Engineer: What is the target, and what is the site like?

Analyst: It is a DUF1311 domain-containing protein from Comamonadaceae, possibly just one domain of it. The site is a helical surface where many arginines surround hydrophobic side chains. All structures here, and all verdicts on whether a mutation helps binding, are computed rather than measured.

Engineer: The target sequence is MNACAVRDYRAADAALNIRYREVMAELPTGPRVALRQAQREWLRRRDPACKTEARSSEGGSIWPLAFYGCLEKSTRDRTTALDAWKGRR

The starting design, a 92-residue minibinder, is SKLEKLLDEAADNFYEDIKDLKKDDPEAIKTAKKAAKKMKKALKKAAKSPDGKKAAVKAAKKVEKEDLKSIKDIGLPMNSFLTQVEDAFELA

Predicted starting complex, target first:
């Protein structure tokens, strides 16, 4: 169970990395700087937010499953959100 | 130089990103600290070559492959770092 959750999160992480590189390749310098900063801030917040959500969601004993599930969802949502950056000048 | 300062900042940012991401893994932090120092040296050398941006990206990826393969799940910090390296050549 926990190994599957880690594997699913790592797949989401890989997909985000691919999408990020694709979007960055199409952006001019200004938006590239802005997106890089946004991604760094998002990443800094993801893990603490998911730790808080996993603990506040009732099951301390299932914390690793809830944590990696939160990471996966947050990462996949972020991947979709990168599409909003396309075409910026 | 401005380019060298921006490349040093990129390597420092990479190390800080790893510290935040791997705060519960002191061996990963120690490995990343050594790798960031190696990156600074390699990027400074690459910045002096005729095709500096390509050389710098290649050097950074070499450090990733040789010195960071033991650290899992660092794709986001690494991609942020690589884009900072590329952008340093445009901003300088």
């Amino acid at each position: 169970m926990n190994a599957c959750a880690v594997r699913d999160y790592r797949a989401a992480d890989a997909a985000l990395n691919i999408r990020y590189r694709e979007v960055m390749a199409e952006l001019p310098t200004g938006p590239r700087v802005a997106l890089r900063q946004a991604q760094r801030e998002w990443l800094r917040r993801r893990d603490p937010a998911c730790k808080t959500e996993a603990r506040s969601s009732e099951g301390g004993s299932i914390w690793p499953l809830a944590f990696y599930g939160c990471l996966e969802k947050s990462t996949r949502d972020r991947t979709t959100a990168l599409d909003a950056w396309k075409g910026r000048r | 130089s401005k380019l060298e300062k921006l490349l040093d900042e990129a390597a420092d940012n990479f190390y800080e990103d790893i510290k935040d991401l791997k705060k519960d893994d002191p061996e990963a932090i120690k490995t990343a600290k050594k790798a960031a120092k190696k990156m600074k040296k390699a990027l400074k050398k690459a910045a002096k070559s005729p095709d500096g941006k390509k050389a710098a990206v290649k050097a950074a990826k070499k450090v990733e492959k040789e010195d960071l393969k033991s650290i899992k799940d660092i794709g986001l910090p690494m991609n942020s770092f690589l884009t900072q390296v590329e952008d340093a050549f445009e901003l300088a």

How do they meet?

Analyst: In the binder's first helix, D17 and D20 form salt bridges with target R40 and R44. Its fourth helix sets L76 against target L16 and L43, while binder E86 and D87 pair with target R32. This design is the initial reference.

Engineer: Trial 1 is D17S/Q84F/E90R. Binder D17 pairs with target R40, Q84 rests against target R36, and E90 has no stable partner.

Analyst: The calculation disfavors it and finds no reliable pose. Removing two acids and adding an arginine probably suits this positive surface poorly.

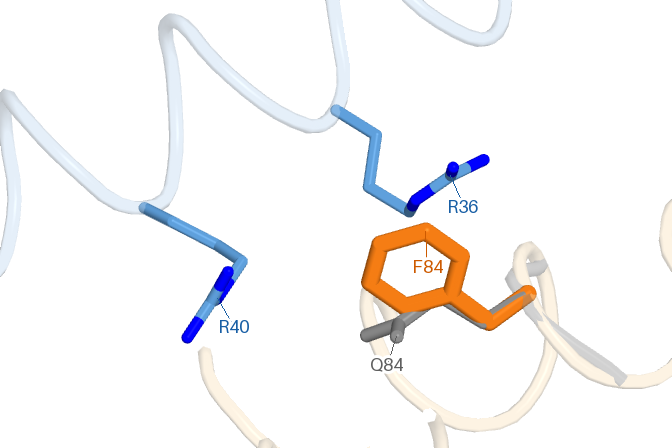
Q84F near target R36 and R40, overlaid on the earlier pose, with the old side chain gray, the new one orange and target residues blue. Dashes in these pictures mark polar contacts in a single prediction; the text follows the consensus of the predictions, so the two can differ.

Engineer: What about D20E/D73K? Binder D20 pairs with target R44, and loop residue D73 with target R10, close to the like-charged target D13.

Analyst: A weaker binder is expected, with no dependable placement. Lysine could repel target R10, though the two mutations can't be separated here.

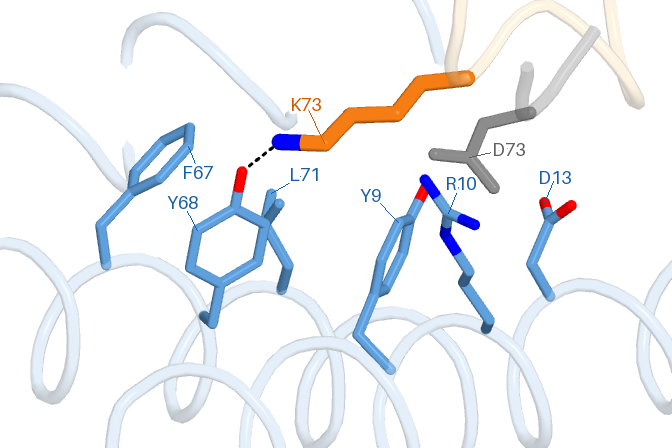
D73K near target Y9, R10 and D13.

Engineer: D17E/D73E lengthens the acids that pair with target R40 and R10.

Analyst: It is disfavored, and the pose is uncertain. Charge is preserved, so side-chain length may matter.

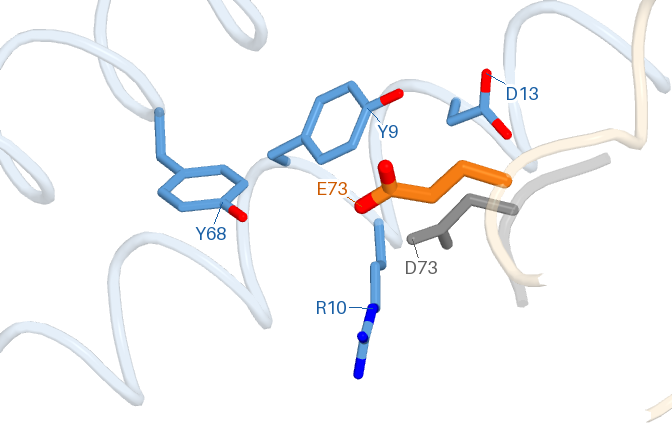
D73E near target R10 and D13.

Engineer: And E86D, shortening an acid that pairs with target R32?

Analyst: Predicted binding is about the same, and the reference stays. The aspartate only grazes R32, suggesting that this salt bridge is dispensable.

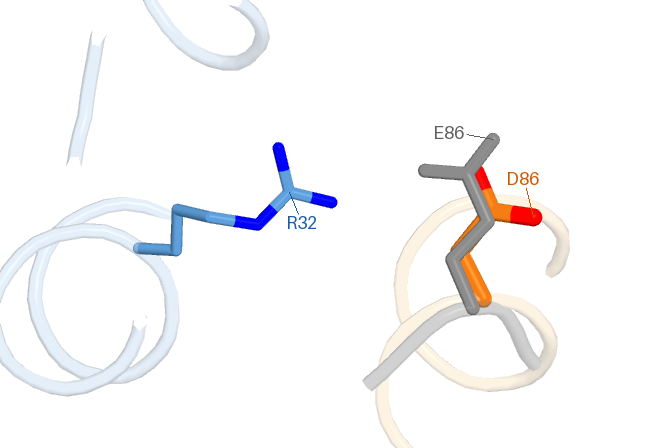
E86D beside target R32.

Engineer: Trial 5 is D17E/D73R/L76E. Besides the acids facing target R40 and R10, it replaces the leucine lying against target L16, N17, W42 and L43.

Analyst: This is expected to be a weaker binder, and no convincing pose emerges. Burying a charge in a hydrophobic patch could be costly, as could facing arginine with arginine.

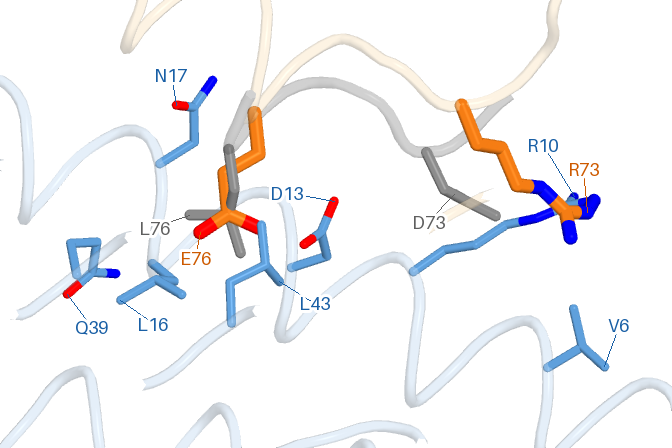
L76E and D73R near target R10, D13, L16 and L43.

Engineer: How about D17A/T83W? Binder D17 pairs with target R40, and T83 touches target M24.

Analyst: The calculation disfavors it without settling on a pose. The missing acid or the bulky tryptophan might be responsible.

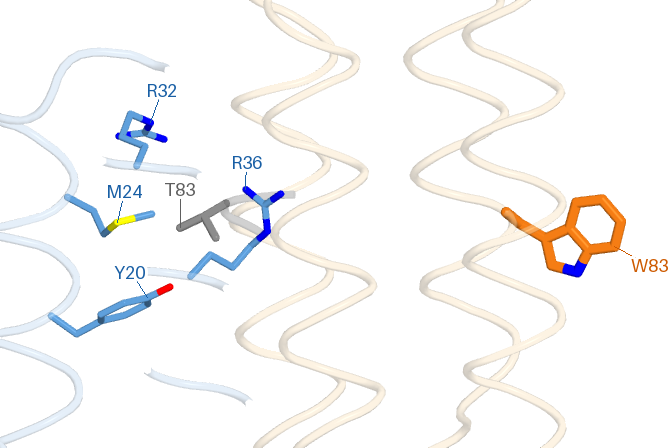
T83W overlaid on the earlier pose, near target Y20, M24, R32 and R36.

Engineer: Trial 7 is D20E/K61E. Binder D20 pairs with target R44, while K61, in the third helix, makes no lasting target contact.

Analyst: It is strongly favored and becomes the reference. Binder E20 lies against R44 without the salt bridge, and E61 stays off the interface. Binder T83 gains a hydrogen bond to target Y20 and contact with target R21, while L76 trades target W42 for D13. A more negative binder may suit these arginines, but neither mutation can take the credit alone.

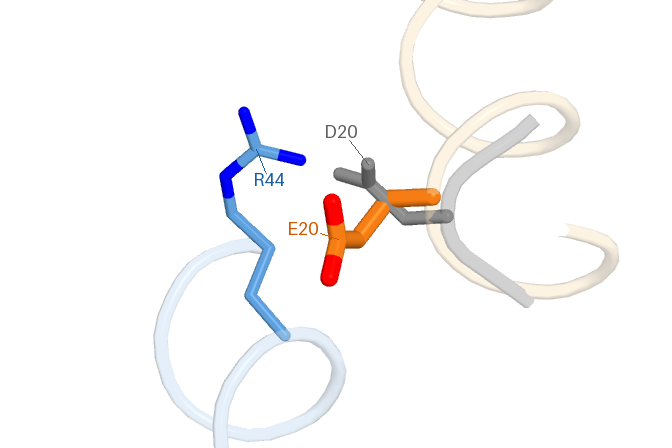
D20E beside target R44.

Engineer: Next is D73R/D87W. Binder D73 pairs with target R10, and D87 with target R32 and R36.

Analyst: Weaker binding is expected. The binder adopts a different pose, with R73 off the target and W87 against target D13, L16, N17, Y20 and L43. The lost salt bridges may have held the earlier orientation.

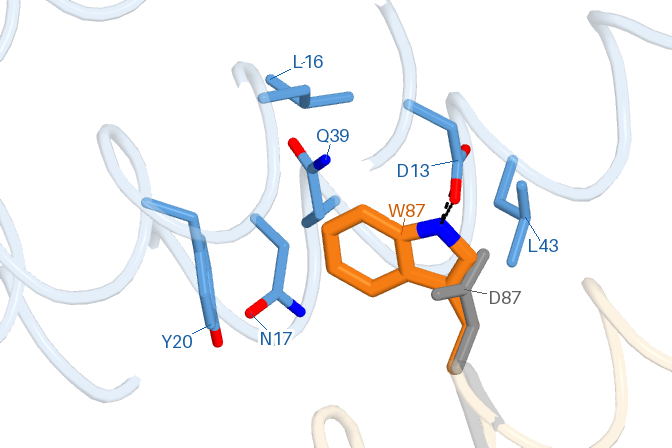
D87W near target D13, L16, Y20 and L43, with the old binder overlaid on the new pose.

Engineer: What of E20D/L76P? Binder E20 touches target R44. L76 contacts target D13, L16, N17 and L43, and its backbone hydrogen-bonds to N17.

Analyst: The calculation heavily disfavors it. Binder D20 regains its salt bridge, but P76 lies against target Y9, D13, L43 and R46, losing L16 and N17. Proline may distort the helix, although the reversal at position 20 could also contribute.

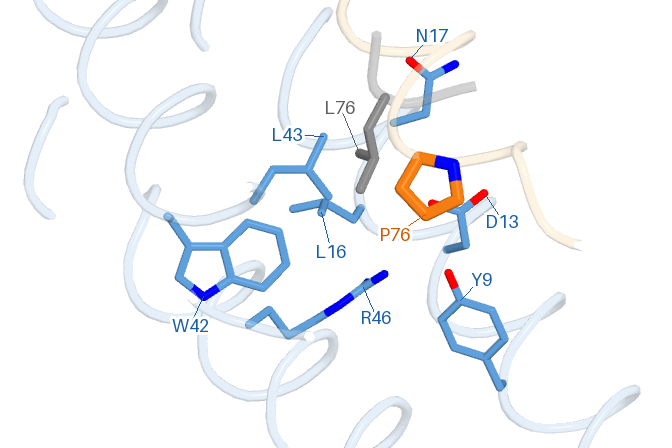
L76P among target Y9, D13, L16, N17, L43 and R46.

Engineer: Trial 10 is D17E/N79I/E86D. Binder D17 pairs with target R40, and E86 with target R21 and R32. N79 hydrogen-bonds to target N17 and touches target Y20 and R21.

Analyst: A much weaker binder is expected, with no trustworthy pose. Isoleucine cannot make asparagine's side-chain hydrogen bond, which is one possible cause.

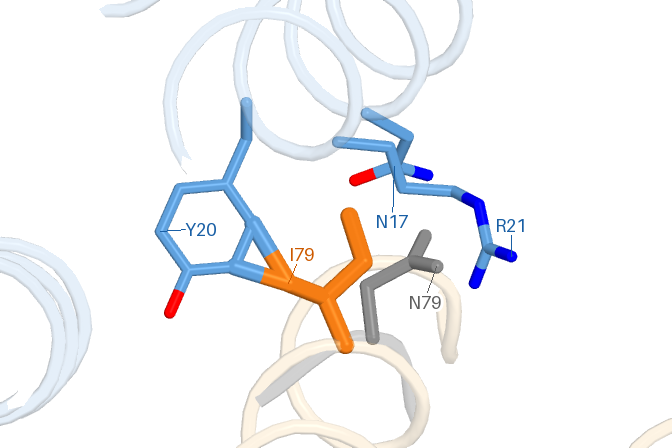
N79I near target N17, Y20 and R21.

Engineer: And Q84L alone, where the glutamine rests against target R36?

Analyst: It is strongly disfavored, and the binder can't be placed reliably. That single contact hardly explains so large an effect, though a polar group may be preferred beside the arginine.

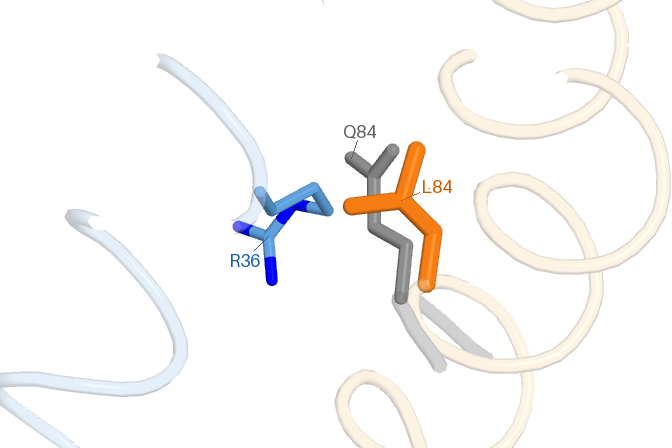
Q84L beside target R36.

Engineer: Trial 12 is L76E/N79Q/L82M. Binder L76 covers target L16 and L43, N79 hydrogen-bonds to target N17, and L82 brushes target R21.

Analyst: Expect a far weaker binder. The pose shifts, E76 pairs with target R21, and neither Q79 nor M82 holds a contact. Binder D87 and E90 reach target T29, but contacts with target R40, R44 and K51 are lost. A new salt bridge apparently cannot make up for the original packing.

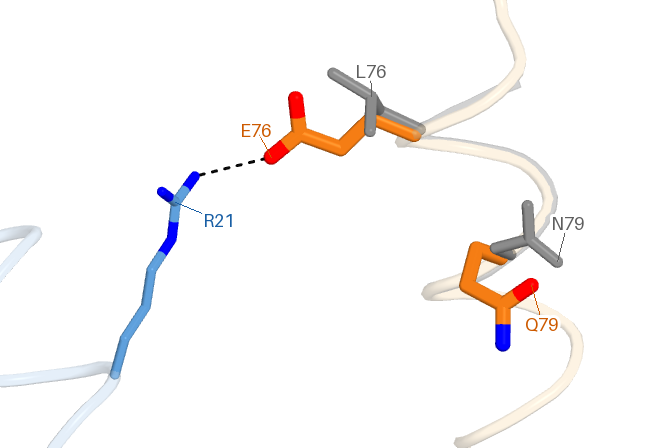
L76E and N79Q near target R21, with the old binder overlaid on the new pose.

Engineer: What does D17E do alone? The aspartate both packs and pairs with target R40.

Analyst: The calculation disfavors it by a wide margin. Binder E17 still touches R40 but loses the salt bridge. Binder N13, E20 and D24 also lose their contacts with target R40, R44 and K51. One extra methylene seems to unseat this stretch, which may help explain the earlier trials containing D17E.

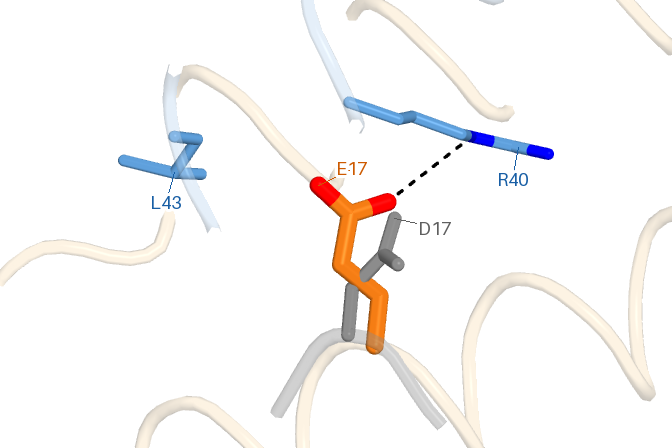
D17E near target R40 and L43.

Engineer: Trial 14 is A56S, at a third-helix position with no regular target contact.

Analyst: It is favored and becomes the reference. Binder S56 also stays clear of the target, while binder S80 now touches target R36. Any effect is presumably indirect, since the serine's own contacts don't explain it.

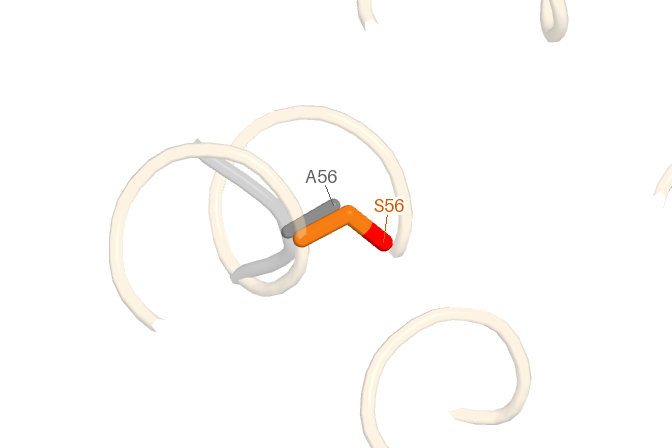
A56S, with no target residue close enough to draw.

Engineer: How does L82Y/E90M fare? Binder L82 skims target R21, and E90 rests on target T29.

Analyst: It is expected to be a much weaker binder. Y82 finds no steady partner and M90 only brushes T29. Binder L76 loses target D13, N79 loses a hydrogen bond to target R21, and S80 loses target R36. Changes at the rim may be disturbing the center.

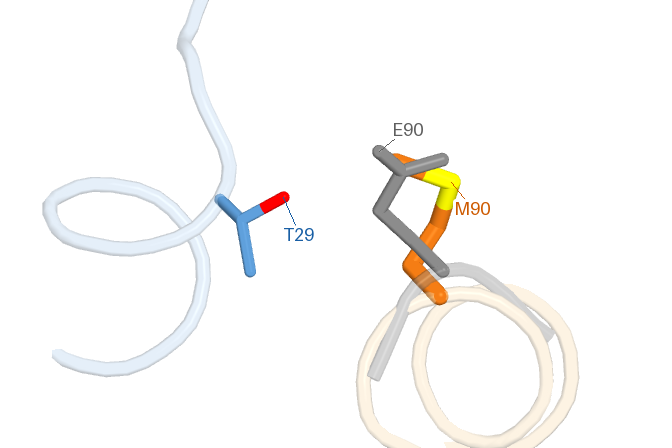
E90M beside target T29.

Engineer: Trial 16 is D12E/L76M/S80L. Binder D12 has no stable partner, L76 contacts target D13, L16, N17 and L43, and S80 touches target R36.

Analyst: The calculation favors it, making it the reference. E12 remains off the interface. M76 keeps target L16, N17 and L43, drops D13, and adds Y20 and Q39. L80 lies against target Y20, R36, Q39 and R40, though binder T83 loses a hydrogen bond to R36. Fuller hydrophobic packing is the likely reason, but no mutation is tested separately.

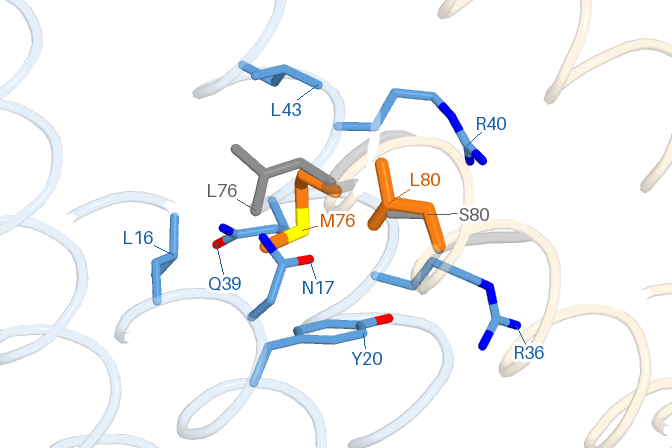
L76M and S80L among target L16, Y20, R36, Q39, R40 and L43.

Engineer: And E90L, replacing the glutamate against target T29?

Analyst: Expected binding is essentially unchanged, so it isn't kept. Leucine scarcely reaches T29, suggesting that this contact contributes little.

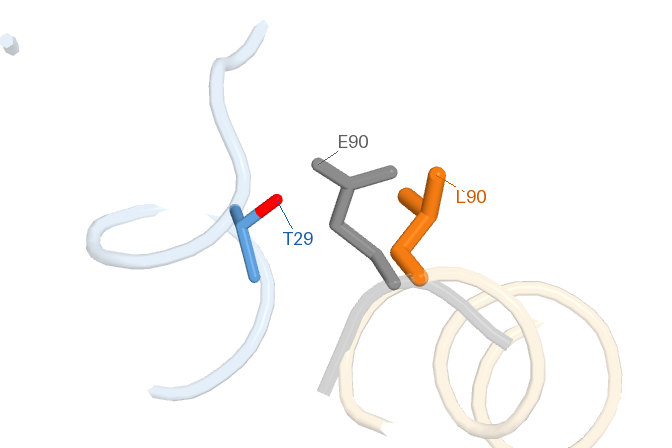
E90L beside target T29.

Engineer: Trial 18 is L82H/L91V. Binder L82 grazes target R21, and L91 rests on target T29.

Analyst: The calculation has no real preference, and the reference stands. H82 and V91 touch those partners only lightly. Binder L21 gains contact with target L43, while binder D87 stops packing against target R36. These rim positions seem to tolerate some change.

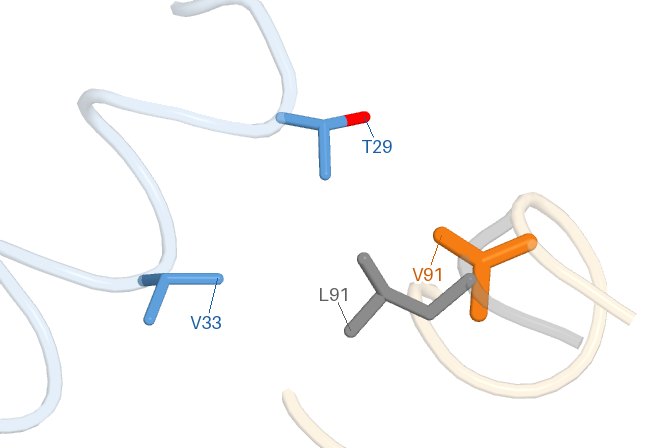
L91V near target T29 and V33.

Engineer: Which design is best overall?

Analyst: The one from trial 16, carrying D12E/D20E/A56S/K61E/L76M/S80L. It is expected to be a much stronger binder than the start, and its interface is predicted with confidence. Its sequence is SKLEKLLDEAAENFYEDIKELKKDDPEAIKTAKKAAKKMKKALKKAAKSPDGKKASVKAAEKVEKEDLKSIKDIGMPMNLFLTQVEDAFELA

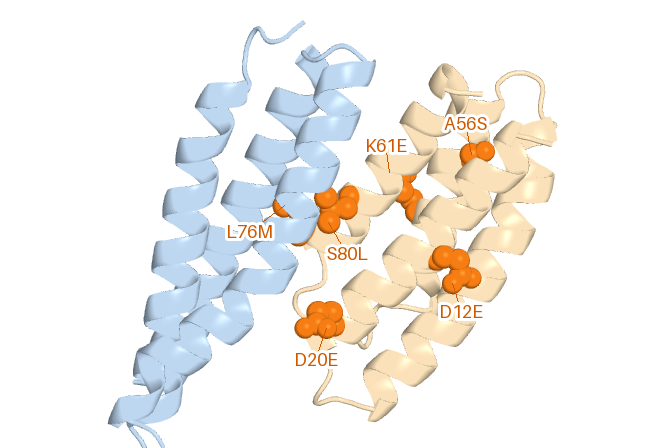
The final complex, with the target pale blue, the binder pale orange and side chains that differ from the start as orange spheres.

Engineer: So what does this target want from a binder?

Analyst: The predictions favor a hydrophobic center ringed by acids. In the center, the preferred design has methionine at binder position 76 and leucine at 80, covering target L16, Y20 and L43. Binder N79 and T83 hydrogen-bond to target N17 and Y20, and glutamine is preferred to leucine at 84, beside target R36.

Around that center, the predictions favor aspartate specifically at binder position 17, facing target R40 and R44. The preferred design also has binder E20 against target R44, D24 at target K51, D73 at target R10, and D87 at target R32 and R36. Binder positions 86, 90 and 91 tolerate some substitutions.

Avoid lengthening binder D17 or making Q84 hydrophobic. On the evidence of combined mutations only, the predictions also discourage a positive charge at 73, glutamate or proline at 76, replacing N79, tryptophan at 83 or 87, and the pair L82Y/E90M.